# Fitting a minibinder to a DUF7480 domain-containing protein

A surface that mixes aromatic rings, aliphatic side chains and charges poses a chemical problem: a binder must cover the nonpolar groups without leaving polar ones cut off from water and unpaired. The strands and loops of our target, a DUF7480 domain-containing protein from Enterobacterales, present such a surface.

Target sequence: MRPDETAYVSKKGEKICFTIPEAEDYQPVYIAINPRGRPPGEQTFTQYPPLRVDNGWLCIPPSFYPFPDSSSVPFIVETILHSSATNKPARTFVAGVGLSNGRVYAVPLTNKEITR

Starting minibinder, 75 residues: DEESALETAVLILKRILRRYFSDAARITVEVERSGDDIDVTVNVEYEDKDGGSPEVDRELFQTAARLVIEELRRR

In silico complex, binder last:
Amino acid sequence: MRPDETAYVSKKGEKICFTIPEAEDYQPVYIAINPRGRPPGEQTFTQYPPLRVDNGWLCIPPSFYPFPDSSSVPFIVETILHSSATNKPARTFVAGVGLSNGRVYAVPLTNKEITR
Amino acid sequence: DEESALETAVLILKRILRRYFSDAARITVEVERSGDDIDVTVNVEYEDKDGGSPEVDRELFQTAARLVIEELRRR
């Protein structure tokens, strides 16, 4: 079982973006965005989201997910990236996103949120 | 390619299961093909080696696994 990777988060215009090192042709096939602590039955995810990794960045526009300007809890973003190249394994990224007054910052993940 | 798609589906299934079994120490997913049938076996372990209730876990599994398998077959 491959360990999860994590990503640096930043805001680019209205989008919240994550760095994907060695992105190559990897593209998202799954993304889940939920505030920490949301009950499992209320959590949401999207298979084959209309998102792209471009120049090493996976960016989430507000039209896909409108993050609030501020939140008392972080948002946990999980994505699975797939490459169509032969013998390349899927990659899983998990990031904690803190939001304060329209600014974003990285939040540490718990051992239940990321597999090492 | 189909091997890559299956691996991806297993990863997605593990992520869904982690949401329901957030306190588990380990979640193992095994997939076996038999002709057109896909059998999915899920085992949930806690640090004390207590498993979840098989009947409750099984019903939840089968629902989630069925949805993921259906999505995989459309790919």

All structures and outcomes here are computed by a structural model, so they are plausible but untested by experiment. Each candidate is made from, and compared with, the best design so far, called the reference. Residues belong to the binder unless assigned to the target.

## 1. Leu60→Ser

Leu60 lies in helix 2, and its contacts are unknown because the starting design cannot be placed reliably on the target. Once Leu60→Ser is made, the binder is predicted to grip more tightly, and this candidate becomes the reference. Ser60 has no consistent target partner, so direct contacts do not explain the gain.

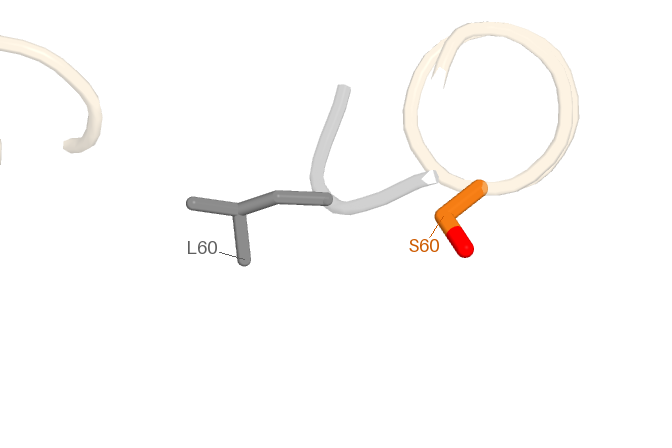
Leu60→Ser, with the old binder laid onto the new pose: the old side chain is gray, the new one orange, and target residues, blue in close-ups, are too distant to appear. The close-ups each come from a single predicted structure, whose polar contacts are dashed; the text follows the consensus of the predictions, so the two can differ.

## 2. Ile16→Val + Arg18→Phe + Val68→Lys + Glu71→Val

In helix 1, Ile16 rests on target Phe45 and Arg18 hydrogen-bonds to the backbone of target Arg116. In helix 2, Val68 and Glu71 both meet target Tyr48. Benchmarked against the reference, this candidate ranks far lower for predicted binding. No dependable binding geometry remains, and no single mutation can be blamed.

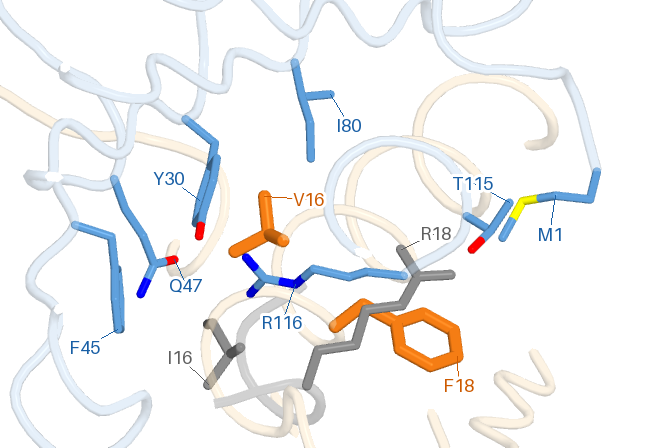
Arg18→Phe and Ile16→Val, laid onto the earlier pose near target Tyr30, Phe45 and Arg116.

## 3. Ile16→Leu

Ile16, against target Phe45, is exchanged for its isomer. Computed binding strength seems about level with the reference, which is retained. Leu16 keeps the ring contact, suggesting that either aliphatic shape serves. Elsewhere, Arg15 gains contact with target Glu78 and Arg19 bonds to the backbone of target Gln43, while Ile12 leaves target Tyr30.

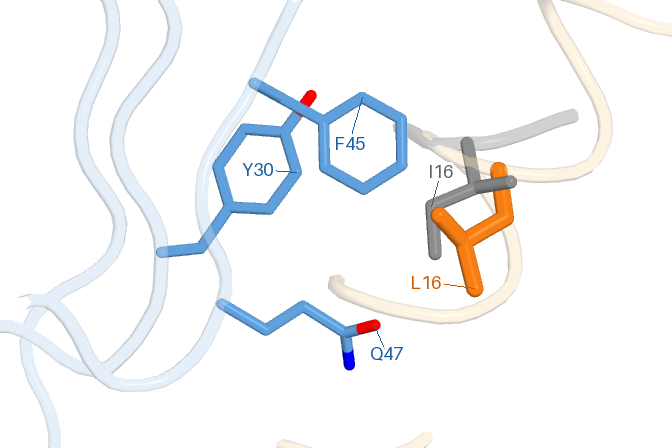
Ile16→Leu beside target Tyr30, Phe45 and Gln47.

## 4. Ile12→Pro

Ile12, in helix 1, nestles against target Val29, Tyr30 and Gln47. Were the binder to take on proline here, the expected result would be a large loss of binding. The model finds no convincing complex. Proline lacks the amide hydrogen that a helix needs, so it probably disturbs both backbone and packing.

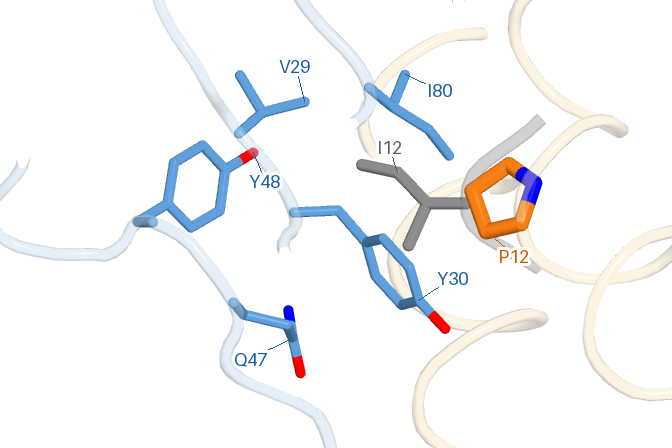
Ile12→Pro among target Val29, Tyr30 and Gln47.

## 5. Leu11→Glu + Lys14→Glu + Arg18→Met + Arg75→Gly

Along helix 1, Leu11 touches target Ile80, Lys14 grazes target Met1 and Arg18 engages target Arg116. The terminal Arg75 brushes target Val29 and Ser84. With these mutations, the modelled binder appears to bind far less tightly, and its placement becomes uncertain. The sharp shift toward negative charge may contribute, but the four effects cannot be separated.

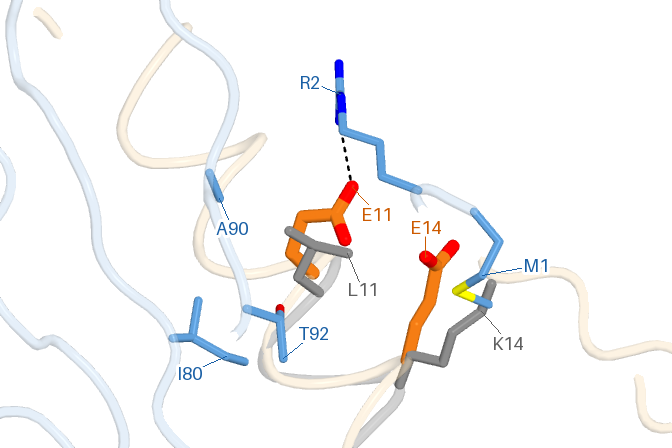
Leu11→Glu and Lys14→Glu near target Met1, Arg2 and Ile80.

## 6. Ile12→Trp

An indole replaces the side chain lying against target Val29, Tyr30 and Gln47. Once Ile12→Trp is made, the binder is predicted to grip far more loosely, with no settled position on the target. Taken with the proline result, this suggests a need for a moderately sized nonpolar residue that suits a helix.

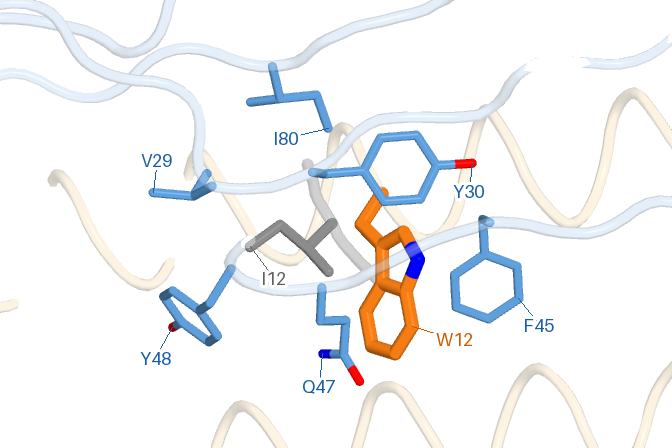
Ile12→Trp among target Val29, Tyr30, Phe45 and Gln47.

## 7. Lys14→Arg

Lys14 only skims target Met1, and arginine preserves its charge. Benchmarked against the reference, the candidate ranks higher for predicted binding and is carried forward. Arg14 lies more fully against target Met1, and Ile16 now reaches target Gln47, although these small changes do not establish the cause.

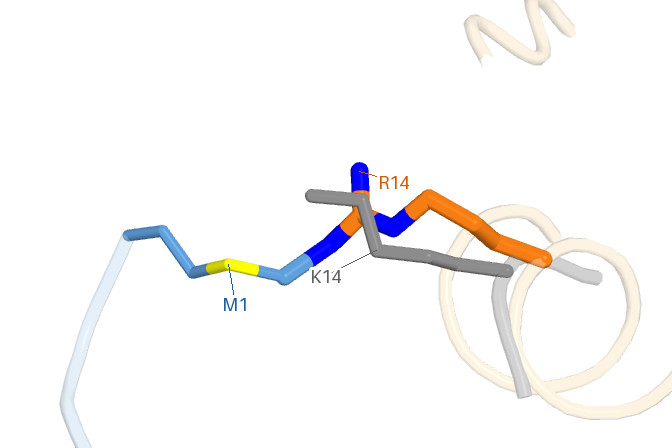
Lys14→Arg beside target Met1.

## 8. Ser4→Met

Early in helix 1, Ser4 hydrogen-bonds to the backbone of target Ser83 and Lys88. Computed binding strength with methionine seems far lower than for the reference. Met4 leans on target His82 and Ser84, and the binder shifts, separating Ile12 from target Val29 and Ser22 from target Pro40. A small hydroxyl group probably fastens this target loop in a way that a long thioether cannot.

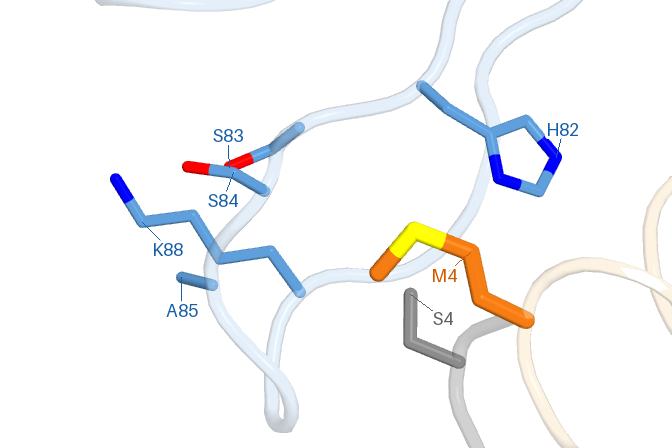
Ser4→Met beside target His82, Ser83, Ser84 and Lys88.

## 9. Asp1→Ser + Glu7→Asp + Arg58→Gln + Val68→Ile

The terminal Asp1 lightly touches target Ser84 and Thr86, while Glu7, in helix 1, grazes target Pro89 and Ala90. In helix 2, Arg58 has no lasting target contact and Val68 brushes target Gln47 and Tyr48. Were the binder to take on all four mutations, the predicted result would be improved binding, so this becomes the reference.

Ser1 forms a backbone-to-backbone hydrogen bond with target Ser84 and rests on target Thr86. Asp7 meets target Pro89 and bonds to the backbone of target Ala90, while Gln58 and Ile68 remain peripheral. Thr8 and Leu11 gain contact with target Ala90, and Leu72 with target Val29, though Ile12 and Ile16 release target Gln47. A closer fit to the target loop may explain the gain, but the credit belongs to the whole set.

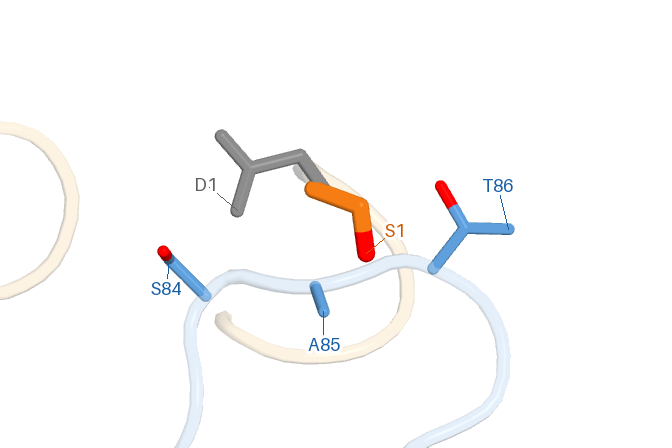
Asp1→Ser beside target Ser84, Ala85 and Thr86.

## 10. Ser22→Gly

Ser22 sits in a loop, against target Pro40. With glycine, the modelled binder appears to bind about as tightly, and the reference stands. Gly22 scarcely reaches the proline, and Arg18 loses its packing against target Arg116, so neither contact seems decisive.

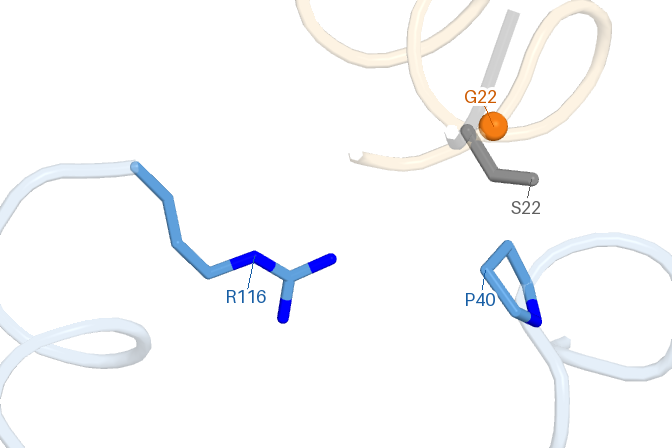
Ser22→Gly near target Pro40 and Arg116.

## 11. Arg19→Glu

Arg19, in helix 1, forms a salt bridge with target Glu78, hydrogen-bonds to target Tyr30 and Gln43, and lies against target Phe45. Once its charge is reversed, the binder is expected to grip far more loosely. Glu19 instead touches target Pro40 and pairs with target Lys112. That new salt bridge apparently cannot replace the network organized around arginine's guanidinium group.

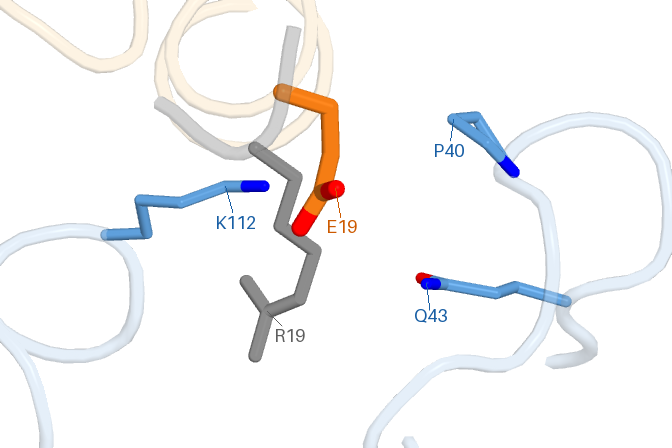
Arg19→Glu, with the old binder laid onto the new pose, near target Pro40, Gln43 and Lys112.

## 12. Arg14→Met

Arg14 rests against target Met1, and methionine offers a long but uncharged replacement. Benchmarked against the reference, this candidate ranks higher for computed binding and takes its place. Met14 has no persistent target contact, and Arg18 no longer packs against target Arg116. The contacts leave this improvement unexplained.

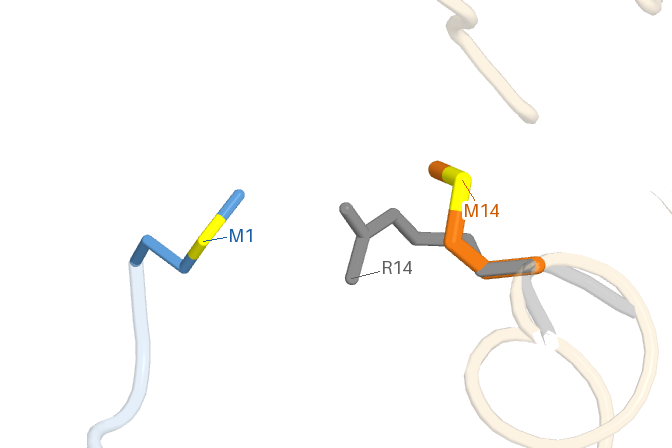
Arg14→Met beside target Met1.

## 13. Ser4→Met

In the present reference, Ser4 hydrogen-bonds to the backbone of target Ser83. Predicted binding strength with methionine again seems far lower. Met4 now lands on target Tyr48 as the binder shifts, breaking the bond from Ser1 to target Ser84 and the salt bridge from Asp7 to target Arg2. Losses in two backgrounds support the inference that serine helps to position the helix.

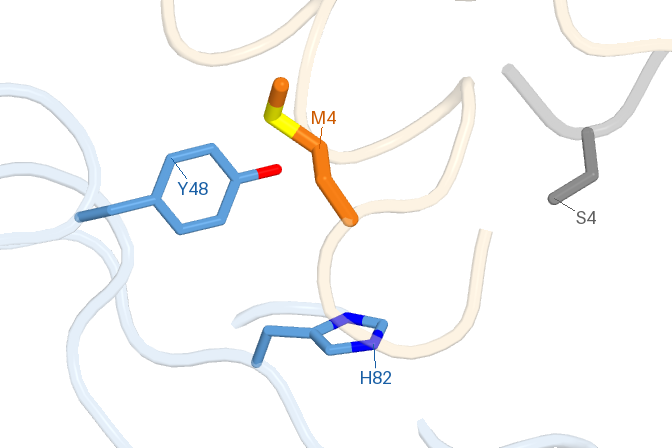
Ser4→Met, with the old binder laid onto the new pose, near target Tyr48 and His82.

## 14. Ser1→Asn + Ser4→Ile + Leu11→Met + Arg75→Phe

Ser1 and Ser4 bond to the target backbone at Ser84 and Ser83, respectively. Leu11 touches target Ala90, and Arg75 touches target Tyr48. Were the binder to take on these mutations, the expected result would be a large loss of binding. No reliable docking arrangement emerges. Removal of the Ser4 hydroxyl is a plausible contributor, though it is not isolated here.

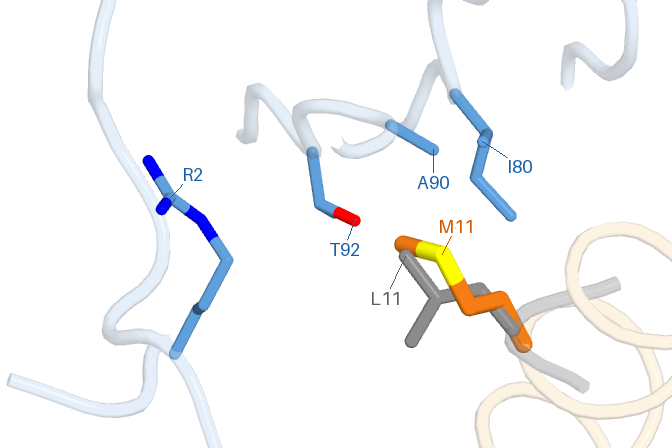
Leu11→Met near target Arg2, Ile80, Ala90 and Thr92.

## 15. Arg18→Met

Arg18 now makes only glancing contact with target Met1. With methionine, the modelled binder appears to bind far less tightly and has no well-defined placement. So slight a contact does not explain the loss; the arginine may matter through overall charge or helix stability.

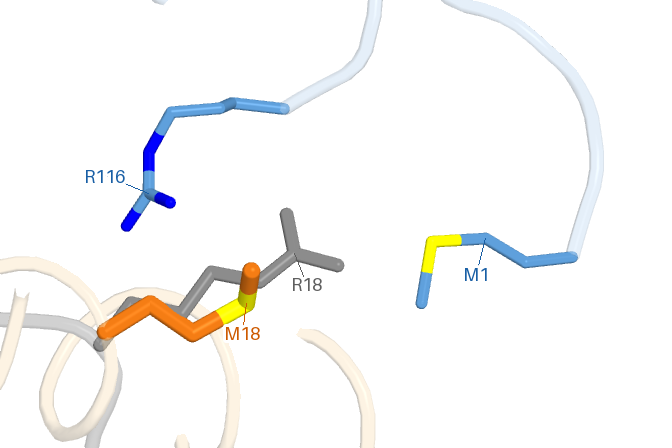
Arg18→Met near target Met1 and Arg116.

## 16. Ser1→Leu + Arg19→Leu + Ser22→Val + Ile68→Val

Ser1 bonds to target Ser84, Arg19 holds its network around target Glu78, Ser22 meets target Pro40, and Ile68 skims target Gln47 and Tyr48. Once all four are mutated, the binder is predicted to grip far more loosely.

Leu19 touches target Pro40, Gln43 and Phe45 without polar bonds, Leu1 disengages, and Asp7 loses target Arg2. Val22 keeps its contact, and the Val68 backbone bonds to target Tyr48. Nonpolar packing probably fails to repay the polar interactions that this set removes.

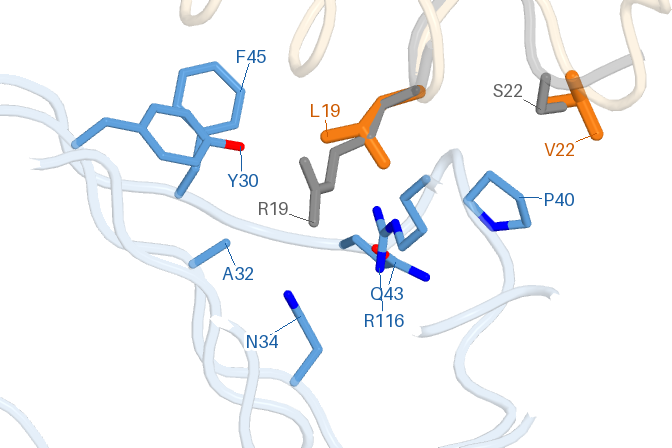
Arg19→Leu and Ser22→Val near target Tyr30, Pro40, Gln43 and Phe45.

## 17. Ser1→Phe + Arg19→Ser + Ser22→Val + Arg75→Met

The original residues' partners include target Ser84, Glu78, Pro40 and Tyr48, respectively. Benchmarked against the reference, the candidate ranks far lower for predicted binding, and the model cannot settle on a complex. Serine is too short and lacks the charge to reproduce the Arg19 network, a likely contributor among several changes.

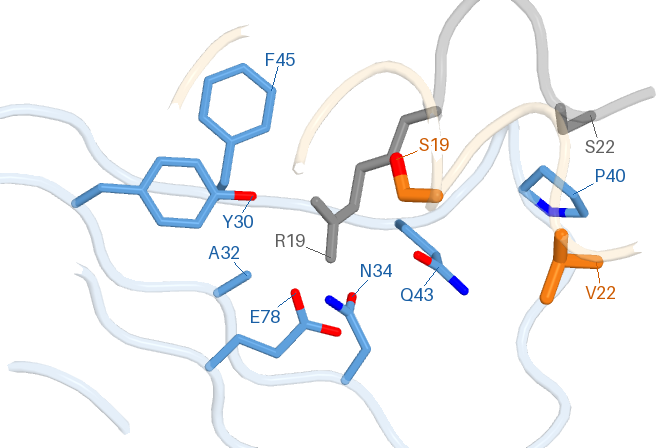
Arg19→Ser and Ser22→Val near target Tyr30, Pro40, Phe45 and Glu78.

## What the target asks of a binder

Candidate 12 is the best design overall, with predicted binding far better than that of the starting design. It carries Asp1→Ser + Glu7→Asp + Lys14→Met + Arg58→Gln + Leu60→Ser + Val68→Ile.

Final sequence: SEESALDTAVLILMRILRRYFSDAARITVEVERSGDDIDVTVNVEYEDKDGGSPEVDQESFQTAARLIIEELRRR

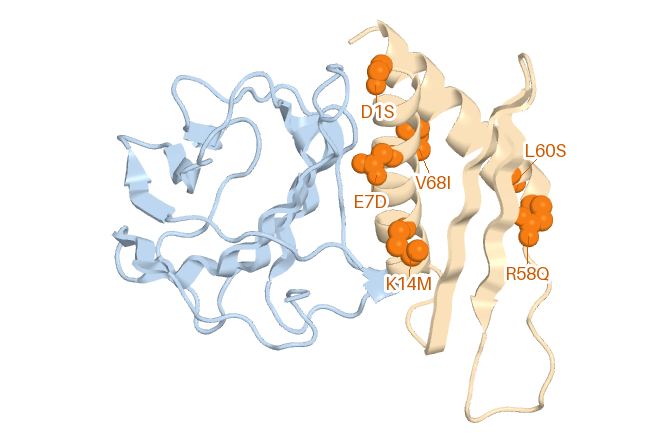
The final complex, with the target pale blue, the binder pale orange and side chains that differ from the start as orange spheres.

The predictions favor an interface carried mainly by helix 1. At its beginning, small polar residues fit the target loop: Ser1, Ser4 and Asp7 bond to the target backbone, Asp7 also pairs with target Arg2, and Thr8 bonds to target His82. In the middle, medium-sized aliphatic side chains supply packing, with Leu11 on target Ala90, Ile12 on target Val29 and Tyr30, and isoleucine or leucine at position 16 on target Phe45.

Farther along, the predictions favor arginine. Arg15 pairs with target Asp4 and Glu78, although no mutation tests it, and Arg19 links target Glu78, Tyr30 and Gln43. Glu71 and Arg75 add support against target Tyr48, as does Leu72 against target Val29 and His82. Met14, Arg18 and Ser60 are favored for reasons that contacts do not reveal, while position 22 tolerates glycine.

The predictions argue against methionine at positions 4 and 18, proline or tryptophan at position 12, and giving up the positive charge and hydrogen bonds at position 19.